# A nanobody against ClpS: review of the interface

A tryptophan on a helix of ClpS, the ATP-dependent Clp protease adapter protein from Actinomycetes, is the landmark of this site. The nanobody's CDR3 gathers around its ring, while CDR2 meets the end of the same helix and the loop beyond. Every structure and outcome here is a prediction, and none rests on a binding measurement.

Target sequence: MTQPTSSPAPSEEQTSAPSWRTVVHDDPINLMSYVAWVFESYFGFDAMTANRLMMEVHTRGRAVVSSGSREAMETDVQAMHTYGLLATIEGDS

Starting nanobody: QLQLVESGGGLVQAGGSMRLSCAASRNLGNHLMGWHRQAPGKQRELVAKISFRRIDYADSVKGRFTISRDNTKNTVYLQMNSLKVEDTAVYYCAARDVEEMRRYWGQGTQVTVSS

This is the structural model for those sequences.
């Protein structure tokens, strides 16, 4: 069964704007169920994806939950902080 | 603490269109909101949801229904086109309060599609 989603393709023709990422880090305070709930509720992930990302945070210490412009990622990091999660922004290179 | 008020339901002929509205009593920003429906004798099912990053639809309504949000009115909408008799249900607005880990529901609005 074929889905009409396109894979991201690298573009050789342009210097992309800096690609920034929001990274959520493991922390000893928040329940795993709360972390997954935040991922569903703010980012709109389905439950399976939210749980997978939460497990990545738990088992690998961190997960990338969003990518885009610096301003958008700063907004996402601030939202994570408002919800009591540990989060940082990471830039290209 | 959070109230959701649906409006816009009623009777419509098959093939017709209808727009539902759900006003929230306070600003939820771009947090997850959505529409569910429950037909008689069936379980409540997701129809559409909208969050800061994503919009998702049930397969049964893709291409016919559109969810949108008015940033100035704390209101989410469901535009329903090409309605079918099987779309007949009570439609409920849902919203999440993230920090409370709580989902809130409206009272529901009846949509009836006649042949």
């Amino acid at each position: 069964m074929t889905q009409p989603t396109s894979s991201p393709a690298p573009s050789e023709e342009q210097t992309s704007a800096p690609s920034w990422r929001t990274v959520v880090h493991d922390d000893p305070i928040n329940l795993m169920s709360y972390v997954a709930w935040v991922f569903e509720s703010y980012f709109g992930f389905d439950a399976m994806t939210a749980n997978r990302l939460m497990m990545e945070v738990h088992t690998r210490g961190r997960a990338v939950v969003s990518s885009g412009s610096r301003e958008a990622m700063e907004t996402d990091v601030q939202a994570m902080h408002t919800y009591g999660l540990l989060a940082t922004i990471e830039g290209d290179s | 603490q959070l109230q959701l008020v649906e409006s816009g339901g009623g009777l419509v002929q098959a093939g017709g269109s209808m727009r539902l509205s759900c006003a929230a009593s306070r600003n939820l920003g771009n947090h997850l909101m959505g529409w569910h429906r429950q037909a008689p004798g069936k379980q409540r099912e997701l129809v559409a949801k909208i969050s800061f990053r994503r919009i998702d639809y049930a397969d049964s309504v893709k291409g016919r229904f559109t969810i949108s949000r008015d940033n100035t009115k704390n209101t989410v909408y469901l535009q329903m086109n090409s309605l079918k008799v099987e779309d007949t249900a009570v439609y409920y607005c849902a919203a999440r309060d993230v920090e409370e880990m709580r989902r809130y529901w409206g009272q529901g609005t009846q949509v009836t599609v006649s042949s």

Numbering runs sequentially along each chain, without an antibody scheme, making the tryptophan target W37. Residues not marked as belonging to the target, ClpS, are the nanobody's. Each variant adds one mutation to the baseline, the best design so far.

## CDR3 beside the tryptophan

D97A removes the carboxylate from a CDR3 residue that only grazes target W37. The variant ties with the baseline in silico and is set aside. Alanine is just as peripheral, which suggests that the aspartate side chain contributes little.

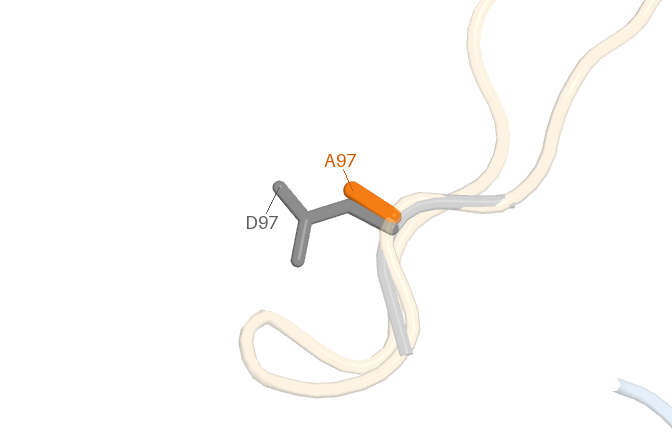
D97A, with the old side chain gray and the new one orange; target residues, blue in other close-ups, are too distant to be drawn. In every panel, a dashed line is a polar contact in that particular model; only those that persist from model to model count as bonds in the text.

R96N shortens an arginine that lies against target W37, E40 and S41, with a salt bridge to the glutamate and a hydrogen bond to the serine. It outperforms the baseline in silico and is carried forward. N96 retains the tryptophan contact and the serine bond, while R103 takes over the salt bridge. The D97 backbone now bonds to target W37, and K49 replaces R54 in bonding to the backbone of target G44. A compact polar residue may let its neighbors settle better.

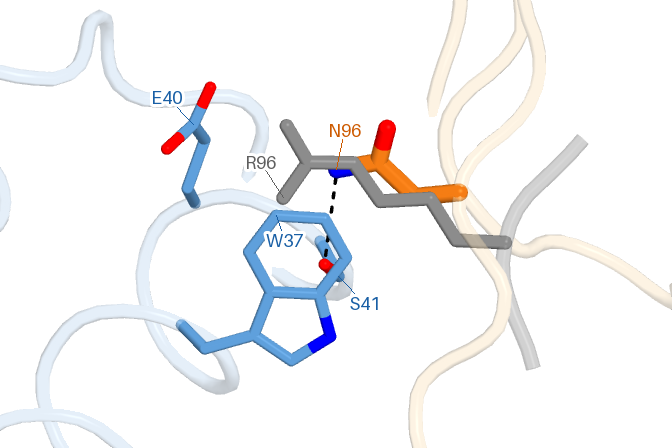
R96N beside target W37, E40 and S41.

## The target helix and the loop after it

In CDR2, K49Y replaces the lysine that hydrogen-bonds to the backbone of target G44. This variant underperforms in silico. Tyrosine touches the glycine without bonding, S51 trades its backbone partner at target F43 for target S41 and Y42, and the R103 salt bridge disappears. The flexible amine probably suits this exposed backbone better than a rigid ring.

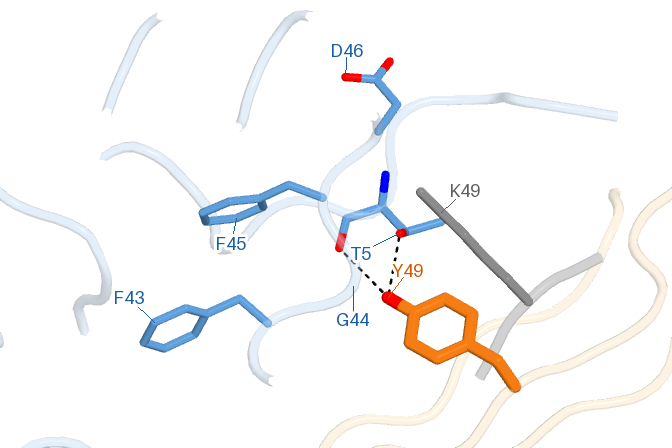
K49Y with target T5, F43, G44, F45 and D46.

M101 in CDR3 stretches across target S33, Y34 and W37, and M101L makes it branched. The mutation underperforms in silico. Leucine reaches both aromatic residues but misses the serine, and D97 loses its backbone bond to target W37. Methionine's length and flexibility seem useful here.

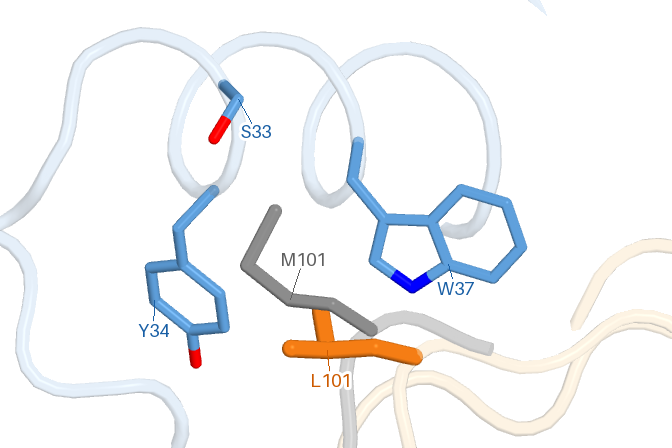
M101L against target S33, Y34 and W37.

N96L puts a similarly sized hydrocarbon in place of the amide that touches target W37 and bonds to target S41. In silico, it underperforms the baseline. Leucine contacts both residues but cannot make the hydrogen bond, and F52, R54 and M101 each lose a contact as others form. Extra packing apparently does not replace the polar interaction.

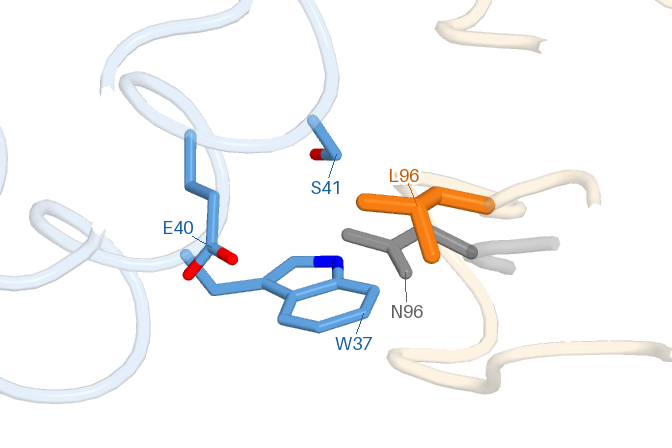
N96L near target W37, E40 and S41.

## CDR2 at the end of the helix

R53G removes a side chain that rests on target F43 and forms a salt bridge with target D76. The result underperforms in silico. Glycine holds no stable contact with ClpS, so the likely cost is the loss of both the arginine's aliphatic stem and its charged tip.

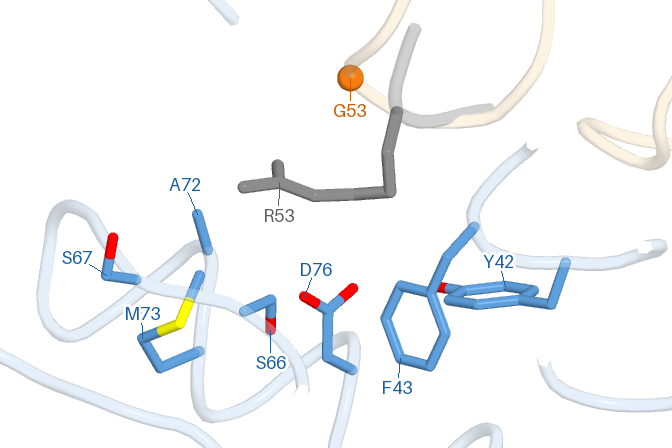
R53G with nearby target residues, including F43, A72 and D76.

S51R introduces a long, charged residue where serine hydrogen-bonds to the backbone of target F43. It underperforms the baseline in silico. Arginine lies against target Y42 and bonds to its backbone, and the nanobody shifts. H31 and L32 lose their hydrogen bonds to ClpS, and R54 replaces R53 at target D76. The interface seems to rearrange to make room.

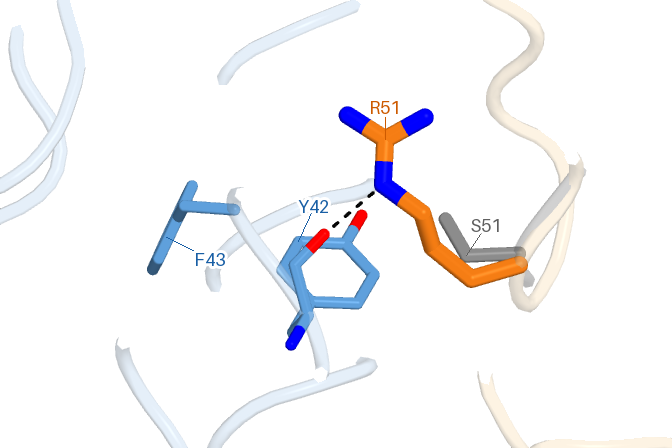
S51R near target Y42 and F43, with the old binder laid onto the new pose.

## CDR3 along the aromatic face

N96S tries a shorter polar residue at the position touching target W37 and bonding to target S41. Serine underperforms asparagine in silico. It stays against the tryptophan but loses the hydrogen bond, and M101 leaves target S33. The hydroxyl probably lacks the amide's reach.

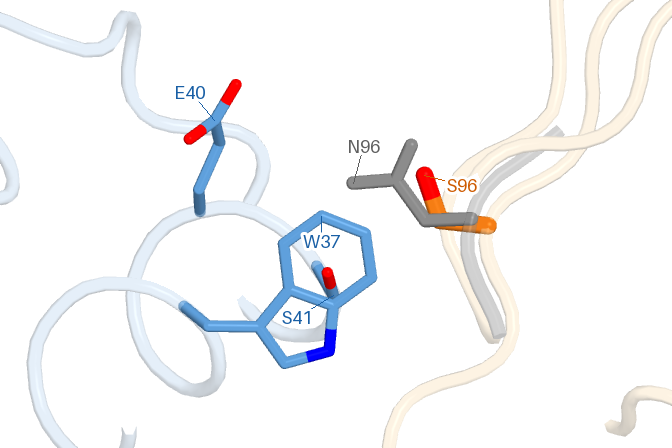
N96S alongside target W37, E40 and S41.

V98 contacts target Y83 and bonds through its backbone to target W37. Trimming it with V98A gives a variant that underperforms in silico. Alanine still meets the tyrosine, but the backbone bond is gone, perhaps because valine's branched side chain helps position the loop.

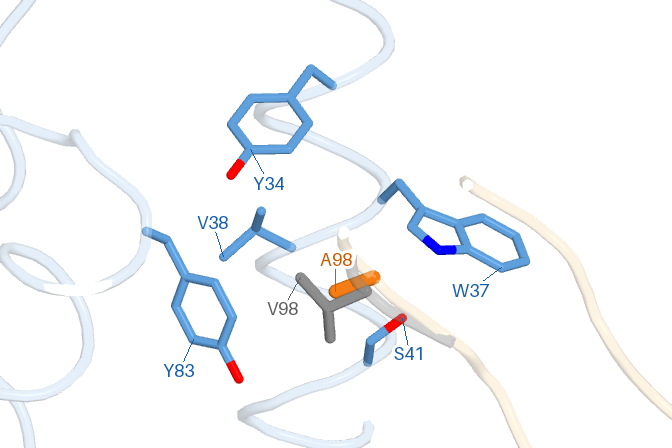
V98A among target Y34, W37, V38, S41 and Y83.

V98W places a large indole at that same position between target W37 and Y83. It underperforms in silico by a wide margin. No reliable binding arrangement is predicted, so there are no contacts to interpret, though crowding is a plausible cause.

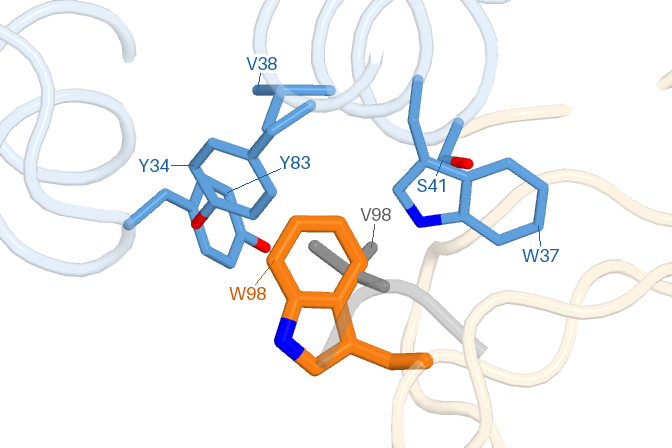
V98W with target Y34, W37, V38, S41 and Y83.

## CDR2 and the flank of CDR3

S51F exchanges the hydroxyl that bonds to the backbone of target F43 for a phenyl ring. The variant severely underperforms in silico. The complex cannot be modelled with confidence; a bulky nonpolar group presumably fits poorly against this stretch of polar backbone.

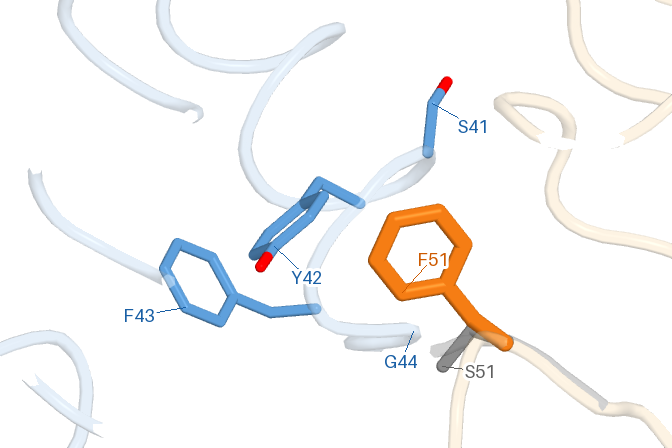
S51F laid onto the earlier design's pose, with target S41, Y42, F43 and G44.

R102V removes a positive charge from a CDR3 residue that only brushes target W37. Performance in silico is about unchanged, and the baseline keeps arginine. Valine is equally marginal to the interface, consistent with a position that contributes little directly.

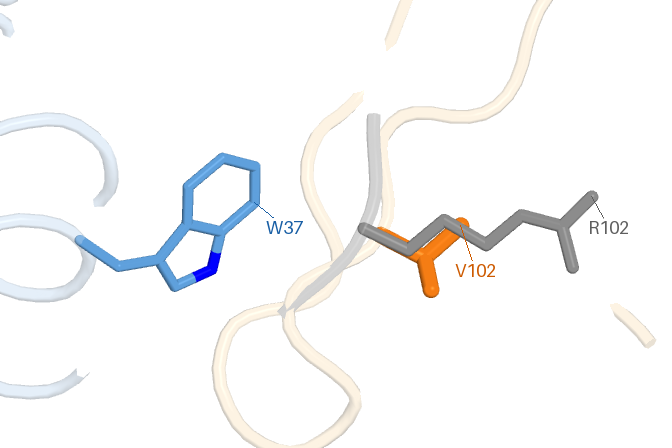
R102V near target W37.

S51Y keeps a hydroxyl at the position bonding to the backbone of target F43, but mounts it on a ring. It underperforms in silico. Tyrosine lies against target F43 and G44 without the hydrogen bond, and R54 loses contact with that glycine. Together, the substitutions at position 51 suggest a need for a small polar side chain.

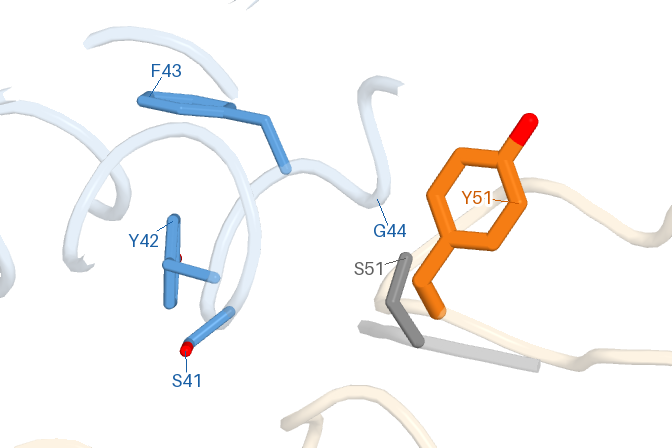
S51Y beside target S41, Y42, F43 and G44.

F52A strips the ring from a CDR2 residue that touches target Y42 and T75. This variant outperforms the baseline in silico and takes its place. Alanine gives up the threonine contact but stays against the tyrosine, now with a hydrogen bond between the two backbones. Removing bulk likely lets the main chains approach each other.

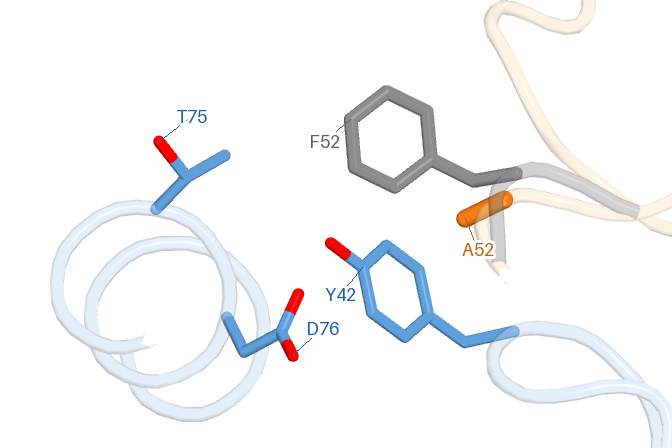
F52A with target Y42, T75 and D76.

## CDR3 and CDR1 around the helix

D97E adds one methylene to a residue whose backbone bonds to target W37. Glutamate outperforms aspartate in silico and joins the baseline. It makes the same backbone bond and nothing new, so the contacts do not explain the gain.

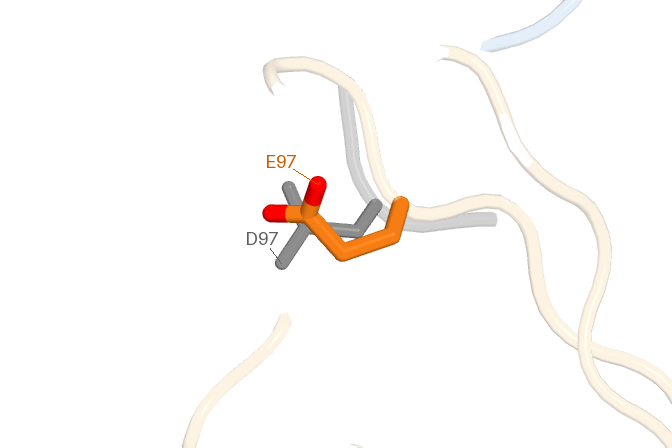
D97E, with no target residue close enough to be drawn.

V98I slightly enlarges the valine, which in this baseline touches target Y34 and Y83. The two designs are about level in silico, and valine stays. Isoleucine keeps both contacts, adds target S41 and makes a backbone bond to target W37. Alongside alanine and tryptophan, this points to a preference for a medium-sized, branched hydrophobic residue.

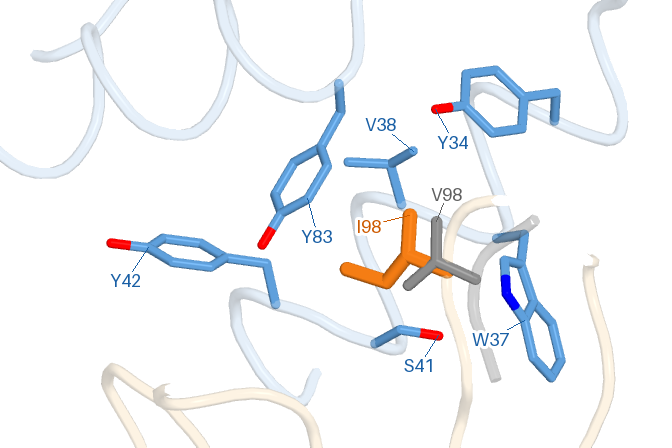
V98I among target Y34, W37, V38, S41, Y42 and Y83.

In CDR1, H31S replaces a histidine that both rests against and hydrogen-bonds to target Y83. The mutation outperforms the baseline in silico and is retained. Serine hardly reaches target S41 or Y83, and R103 loses its salt bridge to target E40, but V98 regains its backbone bond to target W37. The smaller residue may leave CDR3 more room to seat itself.

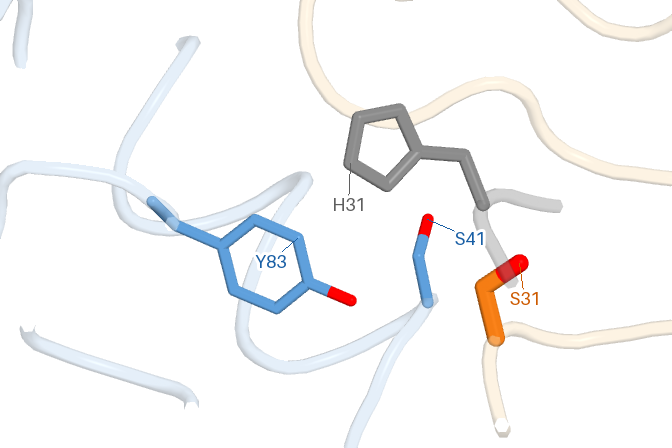
H31S near target S41 and Y83.

N30G deletes a CDR1 side chain with only glancing contact to target S41 and Y42. It roughly matches the baseline in silico and is not adopted. Glycine remains at the fringe, suggesting that the amide matters little to the interface.

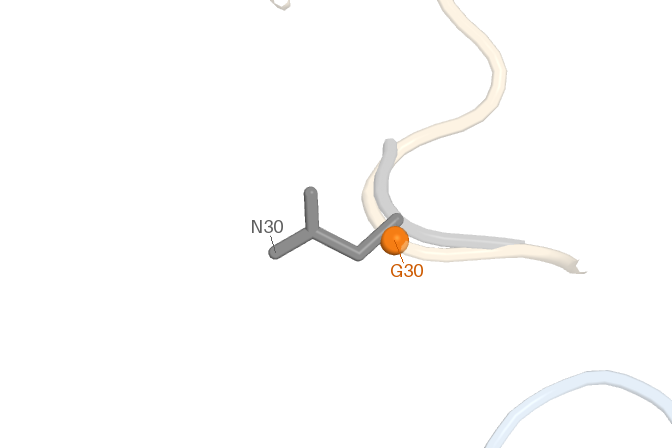
N30G, with no target residue near enough to appear.

N96G removes the side chain that now lies against target W37 and S41 and hydrogen-bonds to the latter. In silico, the variant falls far short, heavily underperforming the baseline. Glycine scarcely meets the tryptophan and loses the serine entirely. V98 gains target V38 and the R103 salt bridge returns, but these apparently cannot offset the missing amide and a possibly looser loop.

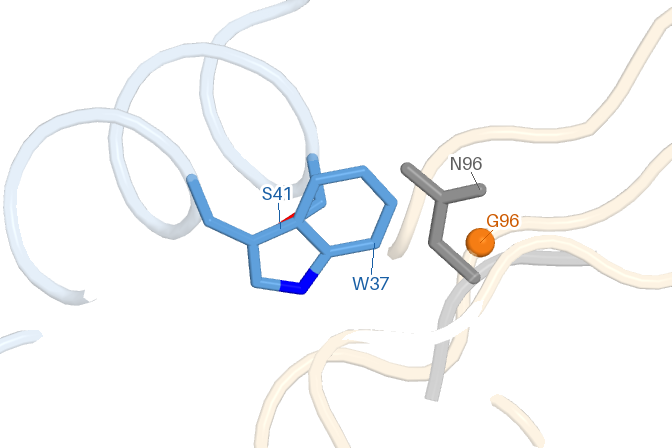
N96G beside target W37 and S41.

## The whole interface

The best design carries H31S, F52A, R96N and D97E. It outperforms the starting nanobody in silico by a large margin, and its interface is predicted with confidence.

Its sequence: QLQLVESGGGLVQAGGSMRLSCAASRNLGNSLMGWHRQAPGKQRELVAKISARRIDYADSVKGRFTISRDNTKNTVYLQMNSLKVEDTAVYYCAANEVEEMRRYWGQGTQVTVSS

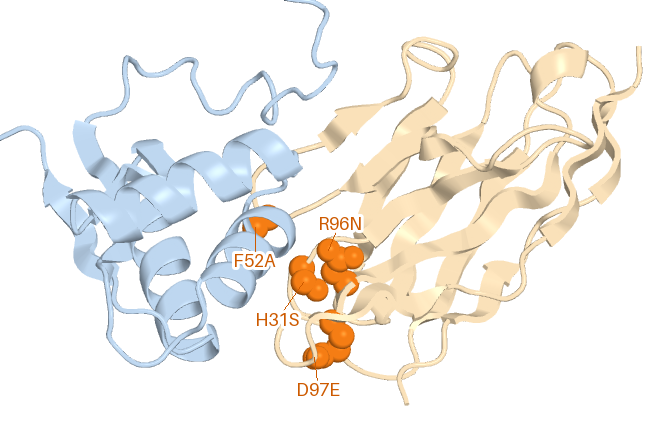
The final complex, with ClpS pale blue, the nanobody pale orange and side chains that differ from the start as orange spheres.

In CDR3, the predictions favor a close fit around target W37. Position 96 does best with asparagine, compact yet able to bond to target S41. Position 98 suits valine or isoleucine against target Y34 and Y83, and position 101 a flexible methionine spanning target S33, Y34 and W37. The backbones of E97 and V98 both bond to the tryptophan, though the preference for glutamate is unexplained.

At the end of the helix, the predictions favor hydrogen bonds to the ClpS backbone: L32 to target S41, a small A52 to target Y42, and S51 to target F43 and G44. R53 adds packing and a salt bridge to target D76, while R54 covers target F43 through F45. Serine is preferred to histidine at position 31, and positions 30 and 102 tolerate the changes tried.

The changes to avoid, by these predictions, are bulk at 51, tyrosine at 49, glycine at 53, leucine at 101, alanine or tryptophan at 98, and any residue at 96 that gives up the hydrogen bond to target S41.